Nanobody design against a Mangrovicoccus gene transfer agent protein

The target was a gene transfer agent family protein from Mangrovicoccus, possibly just one domain of it. The site was mostly helical, mixing nonpolar side chains with acidic and basic ones, and the binder was a 118-residue nanobody. All structures and binding changes here were predicted by computation, and none was checked by measurement.

Target sequence: MLGVLLKTLDGAEEYRLRFTTNAMVAFEEETGTTVLSVVKVFDKGNEAEIRFATVRMLAWACLLDGRPGITQVEAGEVIDACGGVARVMPAIGEAIRAAFPEEPGGKTRGNGRRAGKKPASTGAA

Starting nanobody: QVQLVESGGGLVQAGGSLRLSCAASRSISSIQIMGWYRQAPGKQRELVADILSDGSTNYADSVKGRFTIARDNAKNTAYLQMNSLKPEDTAVYYCNANRKFSIRPPLWGQGTQVTVSS

Structure prediction before any mutation:
């Protein structure tokens, strides 16, 4: 099973988040901005530059594979049911990282990077 | 680098109590969520409880009414008070922290063993 599972706080529903190629295209068509520019803003973590509209749009795009036809308003309702932006953002982050499996560490060269020490992704910092 | 440091684990009799602490090794003003997960041998890691910077909490059904999570924002420390412990609570407990509005992976502690004897 591909994607990141996101559960509602009451445990009644699960949603699958996947940042597929089609999700990226949908995101770019709706926002007029590139995925990578948004990723850079979120990677910096400067909350003054982060817009809730962008977070909802990312959630919407990630939900499309499992829920075709979901609206942006419905994606906002999913965020709320799952505990709000604060609790949903880590799952969105995991879905984005899965779509861009590059390792930011790895200084220095060596181009062909050995698999990182541990693939326990969400557990390693 | 910032690390999470857990303390408070150990061996305790069934019905007893333990209090776990998780502190960032340096102050982090941007921690949004702190929480506790546990993993017993042969089982998947599961959420036990988490707490947001605004104080709102979430608990696994298996621990509601017995465990209480609290947070001291000035110290960037989370506490897990575990009362009425059962042998089923035996696990390695991991602290977890997520920064505000970040897509970077969460911070994890190394884990502390909690063992509840009959």
């Amino acid at each position: 099973m591909l994607g990141v599972l996101l559960k509602t706080l009451d445990g009644a529903e699960e949603y699958r988040l996947r940042f597929t190629t089609n999700a990226m295209v949908a995101f770019e068509e709706e926002t007029g901005t590139t995925v990578l520019s948004v990723v850079k803003v979120f990677d910096k973590g400067n909350e003054a530059e982060i817009r809730f509209a962008t977070v909802r749009m990312l959630a919407w795009a990630c939900l499309l594979d499992g829920r075709p036809g979901i609206t942006q308003v419905e994606a906002g309702e999913v965020i709320d049911a799952c505990g709000g932006v604060a609790r949903v953002m880590p799952a969105i982050g995991e879905a984005i990282r899965a779509a861009f499996p590059e390792e930011p560490g790895g200084k220095t060269r060596g181009n062909g990077r050995r698999a990182g020490k541990k693939p326990a992704s969400t557990g390693a910092a | 680098q910032v690390q999470l440091v857990e303390s408070g684990g150990g061996l305790v009799q069934a019905g007893g109590s333990l209090r776990l602490s998780c502190a960032a090794s340096r102050s982090i003003s941007s921690i949004q969520i702190m929480g506790w997960y546990r993993q017993a041998p042969g089982k998947q890691r599961e959420l036990v409880a988490d707490i947001l910077s605004d104080g709102s909490t979430n608990y696994a059904d298996s621990v509601k009414g017995r465990f209480t999570i609290a947070r001291d924002n000035a110290k960037n420390t989370a506490y897990l008070q575990m009362n009425s412990l059962k042998p089923e609570d035996t696990a390695v407990y991991y602290c977890n922290a997520n920064r505000k509005f970040s897509i970077r992976p969460p911070l994890w502690g190394q884990g502390t063993q909690v063992t509840v004897s009959s």

Numbering runs sequentially along each chain, not by an antibody scheme. Every swap was in the nanobody, and each variant was compared with the parent sequence, the best design up to that point.

For the I33H/S102K variant, binding was expected to be far weaker than the parent's. In the parent, Ile33 of CDR1 lay against target Arg87 and Pro90, while Ser102 of CDR3 grazed target Phe42 and Met89. The variant could not be placed reliably. A long, charged lysine may have suited that nonpolar spot poorly, but the histidine could also have contributed.

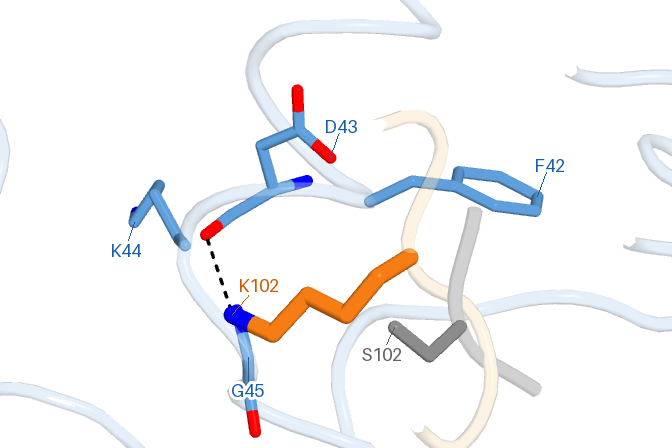
S102K near target Phe42, Asp43, Lys44 and Gly45, with the old side chain gray, the new one orange and target residues blue. In every panel, a dashed line is a polar contact in that particular model; the text goes by what most predictions agree on, which may be fewer bonds.

With S56E/T57Y, the modelled binder held the target about as firmly as the parent did. Both CDR2 positions had only brushed target Arg87. Glu56 formed a salt bridge with it, while Tyr57 stayed marginal. The binder shifted, resting its Asp50 on target Arg87 and its Asn58 on target Leu9. These additions brought no net gain, perhaps because Asp50 already paired with the arginine's charge.

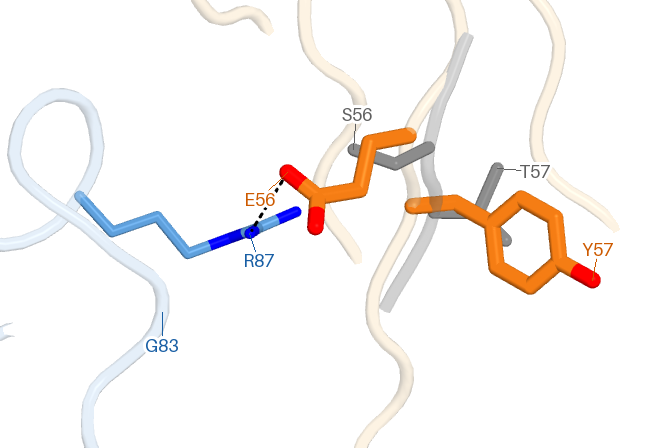
S56E/T57Y beside target Gly83 and Arg87.

The predicted binding of F101Y/S102K was judged far worse than the parent's. Phe101 of CDR3 had nestled among target Glu47, Ile50, Phe52 and Val85, and the variant had no dependable binding position. A tyrosine hydroxyl could be costly to bury there, although S102K, common to both large losses so far, was an equally plausible cause.

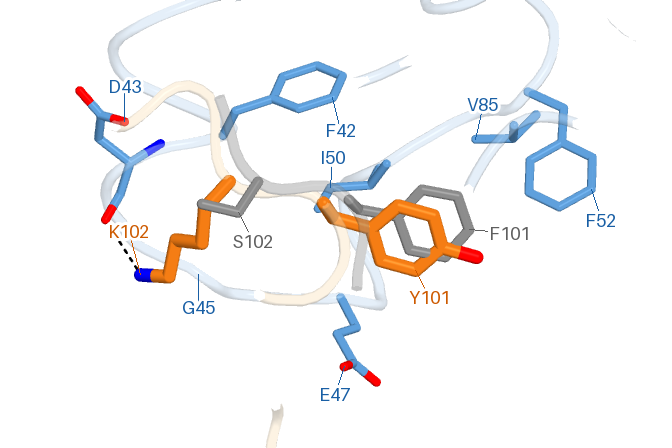
F101Y/S102K with target Phe42, Asp43, Glu47, Ile50, Phe52 and Val85.

In simulations, L52F/S56D was predicted to bind far less favorably than the parent. Leu52 of CDR2 had covered target Ala86 and Arg87, with binder Ser56 at the arginine's edge. No trustworthy arrangement emerged. Since glutamate had been tolerated at 56, negative charge alone seemed an unlikely cause, and the bulkier ring at 52 may have fitted badly.

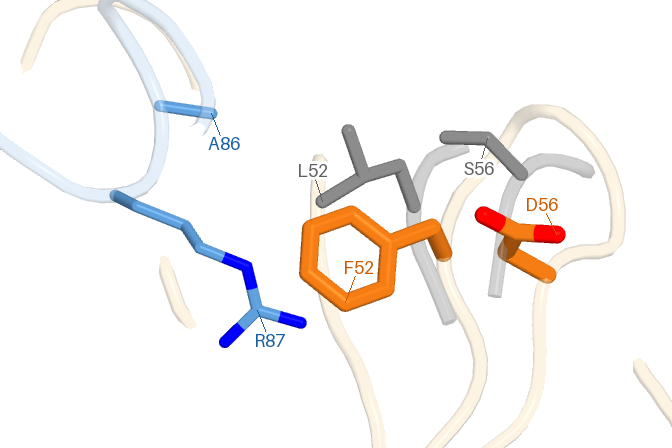
L52F/S56D next to target Ala86 and Arg87.

With Q32N/S56M, predicted affinity fell. In CDR1, the shorter Asn32 still reached target Ala86, as glutamine had. Met56 lost serine's faint touch on target Arg87, and the binder moved. These small contact changes did not clearly explain the drop.

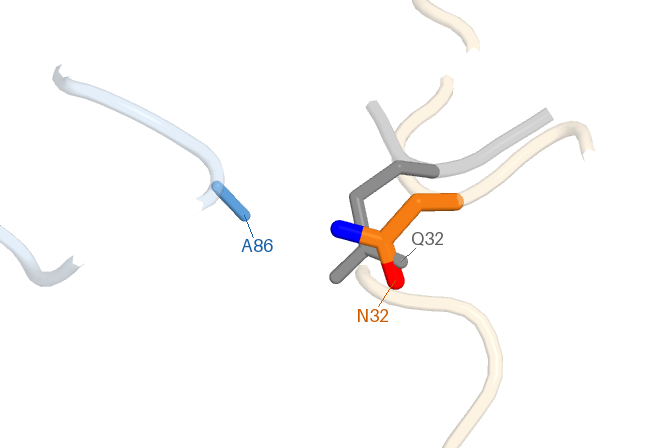
Q32N beside target Ala86.

Q32F/K100G was computed to bind more weakly than the parent. Phe32 kept the contact with target Ala86, but glycine in CDR3 removed the salt bridge from Lys100 to target Glu47, and the binder shifted. Losing that bridge and loosening the loop could have accounted for the result, though neither swap was tested alone.

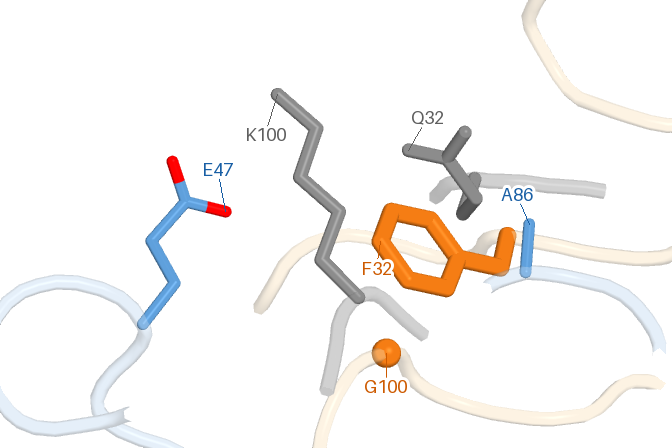
Q32F/K100G with target Glu47 and Ala86.

For I33R/P106A, expected binding was on par with the parent's. Arg33 gave up isoleucine's packing on target Arg87 and Pro90 and only skimmed target Ala86. Position 106 in CDR3 made no lasting contact either way. Binder Arg104 lost its salt bridge to target Asp43, while binder Asp50 and Asn58 settled against target Arg87 and Leu9, respectively. Gains and losses may have cancelled.

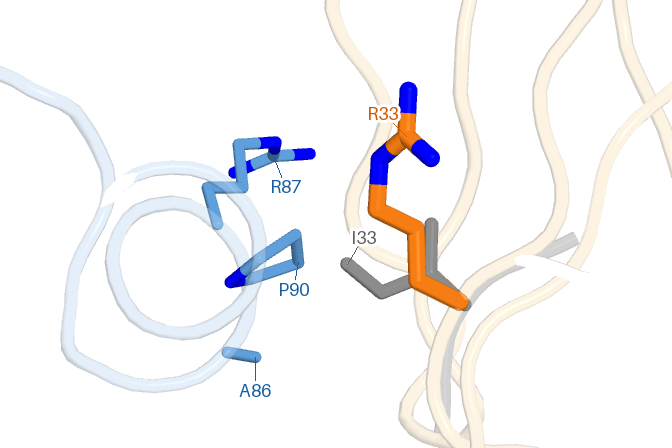
I33R near target Ala86, Arg87 and Pro90.

With T57L/F101V, the modelled binder held the target less firmly. Leu57 remained as peripheral to target Arg87 as threonine had been. Val101 retained target Ile50 but lost Glu47, Phe52 and Val85, suggesting that it was too small for the space the ring had filled. As the binder moved, its Ser56 gained a hydrogen bond to target Arg87, and its Arg104 lost the bridge to target Asp43.

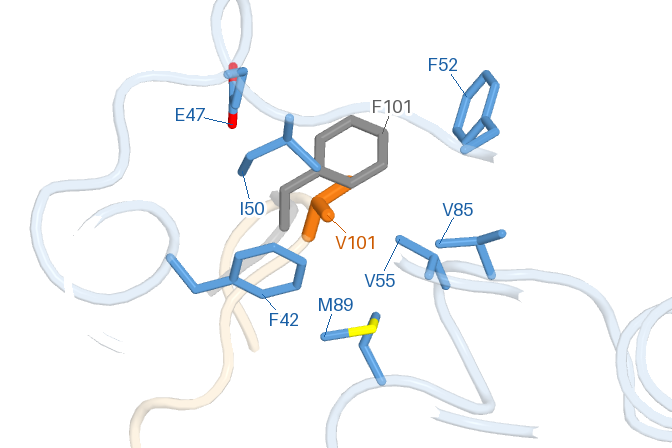
F101V among target Glu47, Ile50, Phe52, Val85 and Met89.

The predicted binding of I103L/P105A was judged better, and this variant became the parent sequence. Ile103 of CDR3 had contacted target Val39, Phe42, Asp43, Gly93 and Ile96. Leucine exchanged Asp43 and Ile96 for Met89 and Ile92 and kept the backbone hydrogen bond to target Arg97. Ala105 lay against Arg97 as proline had, and a shift brought binder Asn58 onto target Leu9. Leucine, which branches farther from the backbone, may have fitted this hydrophobic pocket better, but the alanine could also have helped by freeing the loop.

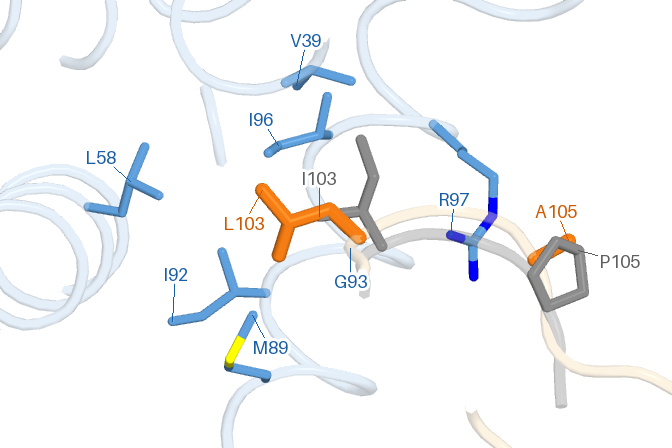
I103L/P105A with target Val39, Met89, Ile92, Gly93, Ile96 and Arg97.

In simulations, L103V/P106T was predicted to bind less favorably than the new parent. Val103 kept target Val39, Phe42 and Met89 but lost Ile92 and Gly93, and its backbone hydrogen bond switched from target Arg97 to Asp43. Thr106, like proline, merely grazed target Arg97. In the shifted complex, binder Arg104 moved onto target Val39 and Ile96, while binder Leu52 and Ala105 lost packing contacts. Valine was probably too short for the pocket.

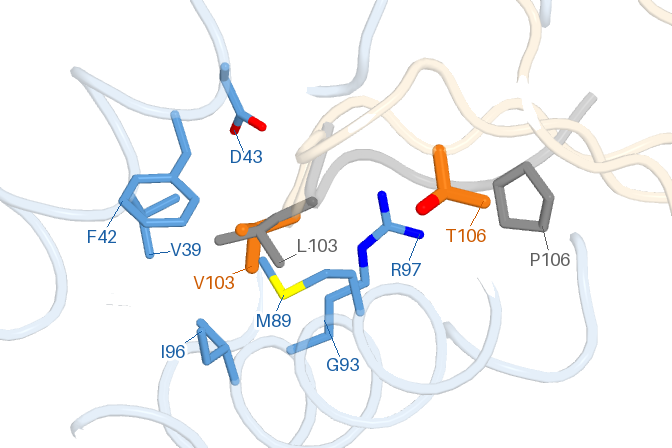
L103V/P106T with target Val39, Phe42, Asp43, Met89, Gly93 and Arg97.

With F101N/L103E, predicted affinity fell steeply. Binder Phe101 and Leu103 had both occupied largely nonpolar surfaces, and without them no credible complex was found. Burying an amide and a carboxylate there would likely cost favorable interactions with water and return little.

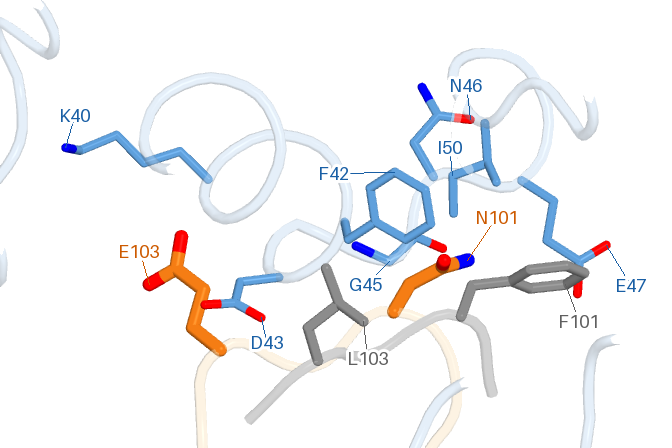
F101N/L103E laid onto the earlier design's pose, near target Phe42, Asp43, Glu47 and Ile50.

S102I/R104W was computed to bind far more weakly than the parent. In this parent, binder Ser102 hydrogen-bonded to target Asp43, and binder Arg104 lay against Asp43 with a backbone hydrogen bond to target Arg97. The variant's placement was uncertain. Two bulky, nonpolar side chains probably made poor neighbors for the aspartate.

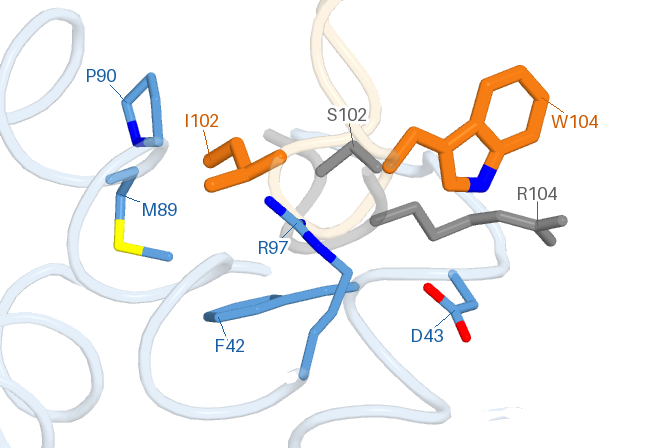
S102I/R104W near target Phe42, Asp43, Met89, Pro90 and Arg97.

For N58W/K100Y, expected binding was weaker than the parent's. Trp58 in CDR2 rested on target Leu9 as asparagine had, and Tyr100 packed against target Glu47, which lysine barely reached in this parent. The binder moved, its Asp50 gaining packing on target Arg87 and its Ser56 losing a backbone hydrogen bond to it. The rings may not have made up for that bond and the positive charge lost near Glu47.

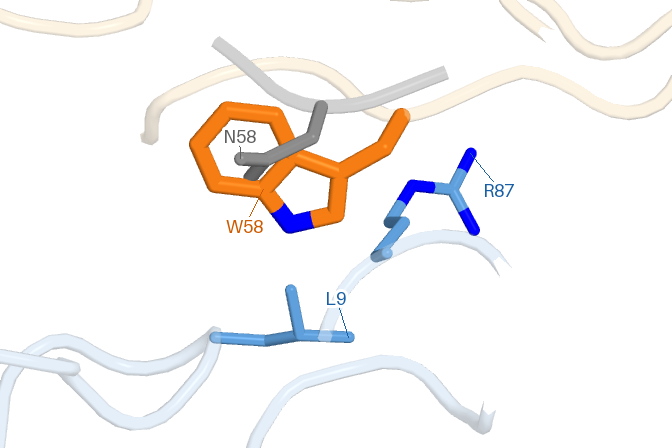
N58W with target Leu9 and Arg87.

With L103F/A105T, the modelled binder held the target about as firmly as before, and the parent was kept. Phe103 preserved all of leucine's contacts and added target Leu58 and Ile96, while Thr105 had only a light touch on target Arg97, where alanine had packed. The pocket apparently had room for a ring, though any benefit may have been offset at 105.

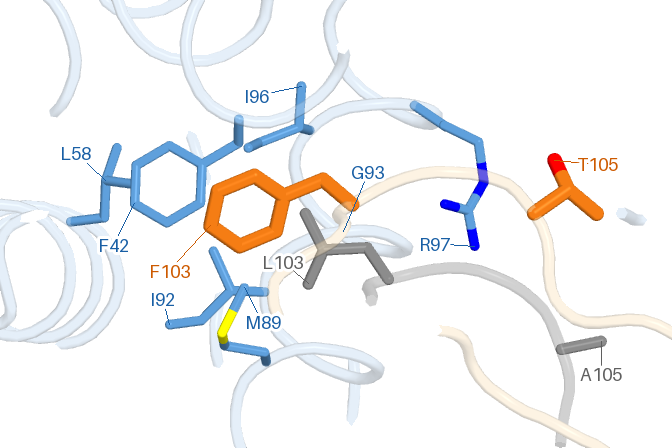
L103F/A105T with target Phe42, Leu58, Met89, Ile92, Ile96 and Arg97.

The predicted binding of L52F/F101L was judged worse. Binder Phe52 left leucine's place on target Ala86 and Arg87 and just skirted target Gly83. Leu101 kept target Ile50 and Phe52 but traded Glu47 for Met89. The binder shifted and made new contacts, including a hydrogen bond from its framework Tyr37 to target Arg87, but lost others at binder Ser56, Asn98 and Arg104. Both original side chains seemed better shaped for their sites.

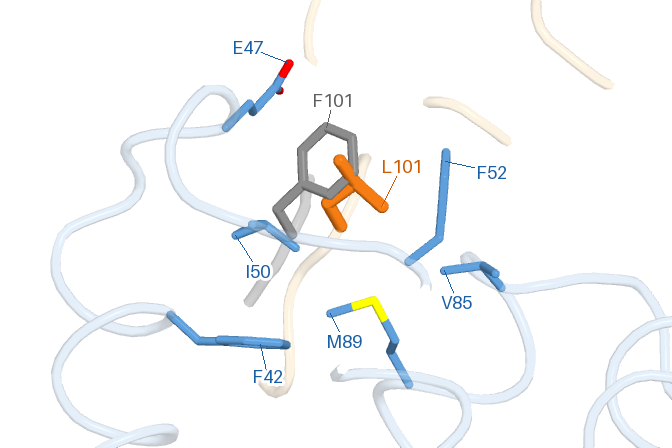
F101L among target Phe42, Glu47, Ile50, Phe52, Val85 and Met89.

In simulations, N98H/P106S was predicted to bind more favorably, and it became the parent sequence. His98 in CDR3 lay on target Pro90 as asparagine had, and position 106 moved its slight contact from target Arg97 to Pro90. With the accompanying shift, binder Leu103 gained target Ile96, while binder Ala105 came off Arg97. Histidine's flat ring may have suited the proline, or serine may have let the loop settle differently; the contacts did not separate the two.

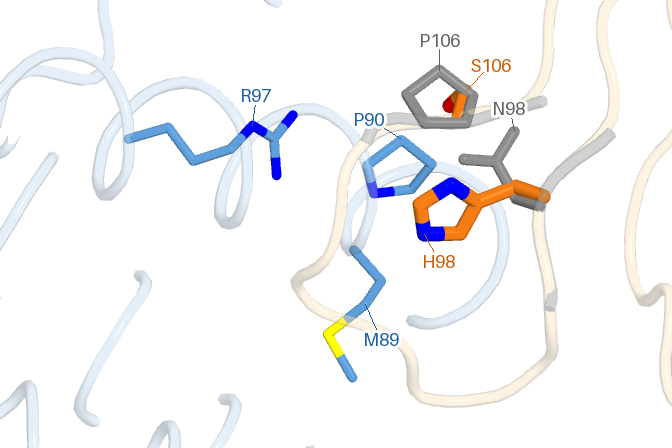
N98H/P106S near target Met89, Pro90 and Arg97.

The best design overall carried N98H/I103L/P105A/P106S, all in CDR3. It was predicted to bind far better than the start, with a confidently modelled interface.

Final nanobody: QVQLVESGGGLVQAGGSLRLSCAASRSISSIQIMGWYRQAPGKQRELVADILSDGSTNYADSVKGRFTIARDNAKNTAYLQMNSLKPEDTAVYYCNAHRKFSLRASLWGQGTQVTVSS

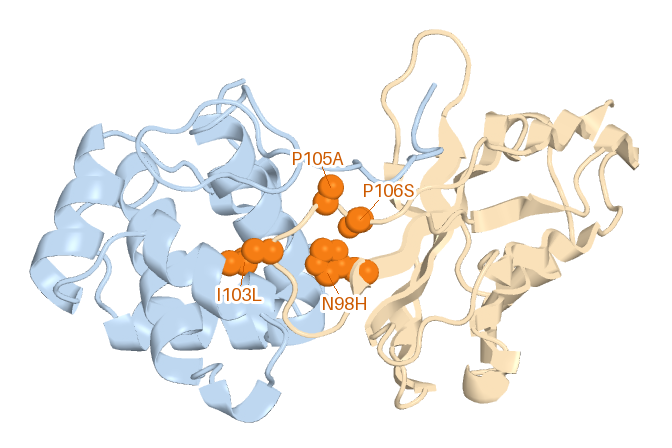
The whole final complex, with the target pale blue, the binder pale orange and side chains that differ from the start as orange spheres.

The predictions favored two hydrophobic anchors in CDR3. One was Phe101, against target Glu47, Ile50, Phe52 and Val85; every variant that replaced it fared worse. The other was leucine at 103, with phenylalanine tolerated, in the pocket of target Val39, Phe42, Met89, Ile92, Gly93 and Ile96. Around them, the favored binder kept a small, polar Ser102, set His98 on target Pro90, and used Lys100 and Arg104 to pair with target Glu47 and Asp43. Its positions 103 and 104 made backbone hydrogen bonds to target Arg97, and small residues replaced the prolines at 105 and 106.

In the other loops, the predictions favored keeping Gln32 and Leu52 on target Ala86 and the salt bridge from binder Asp50 to target Arg87, with binder Ile33 and Ser56 also meeting that arginine and Asn58 on target Leu9. They argued against short or polar anchors, bulk at 52 or 102, and loss of the positive charges at 100 and 104. Because swaps always came in pairs, each single-position preference remained an inference.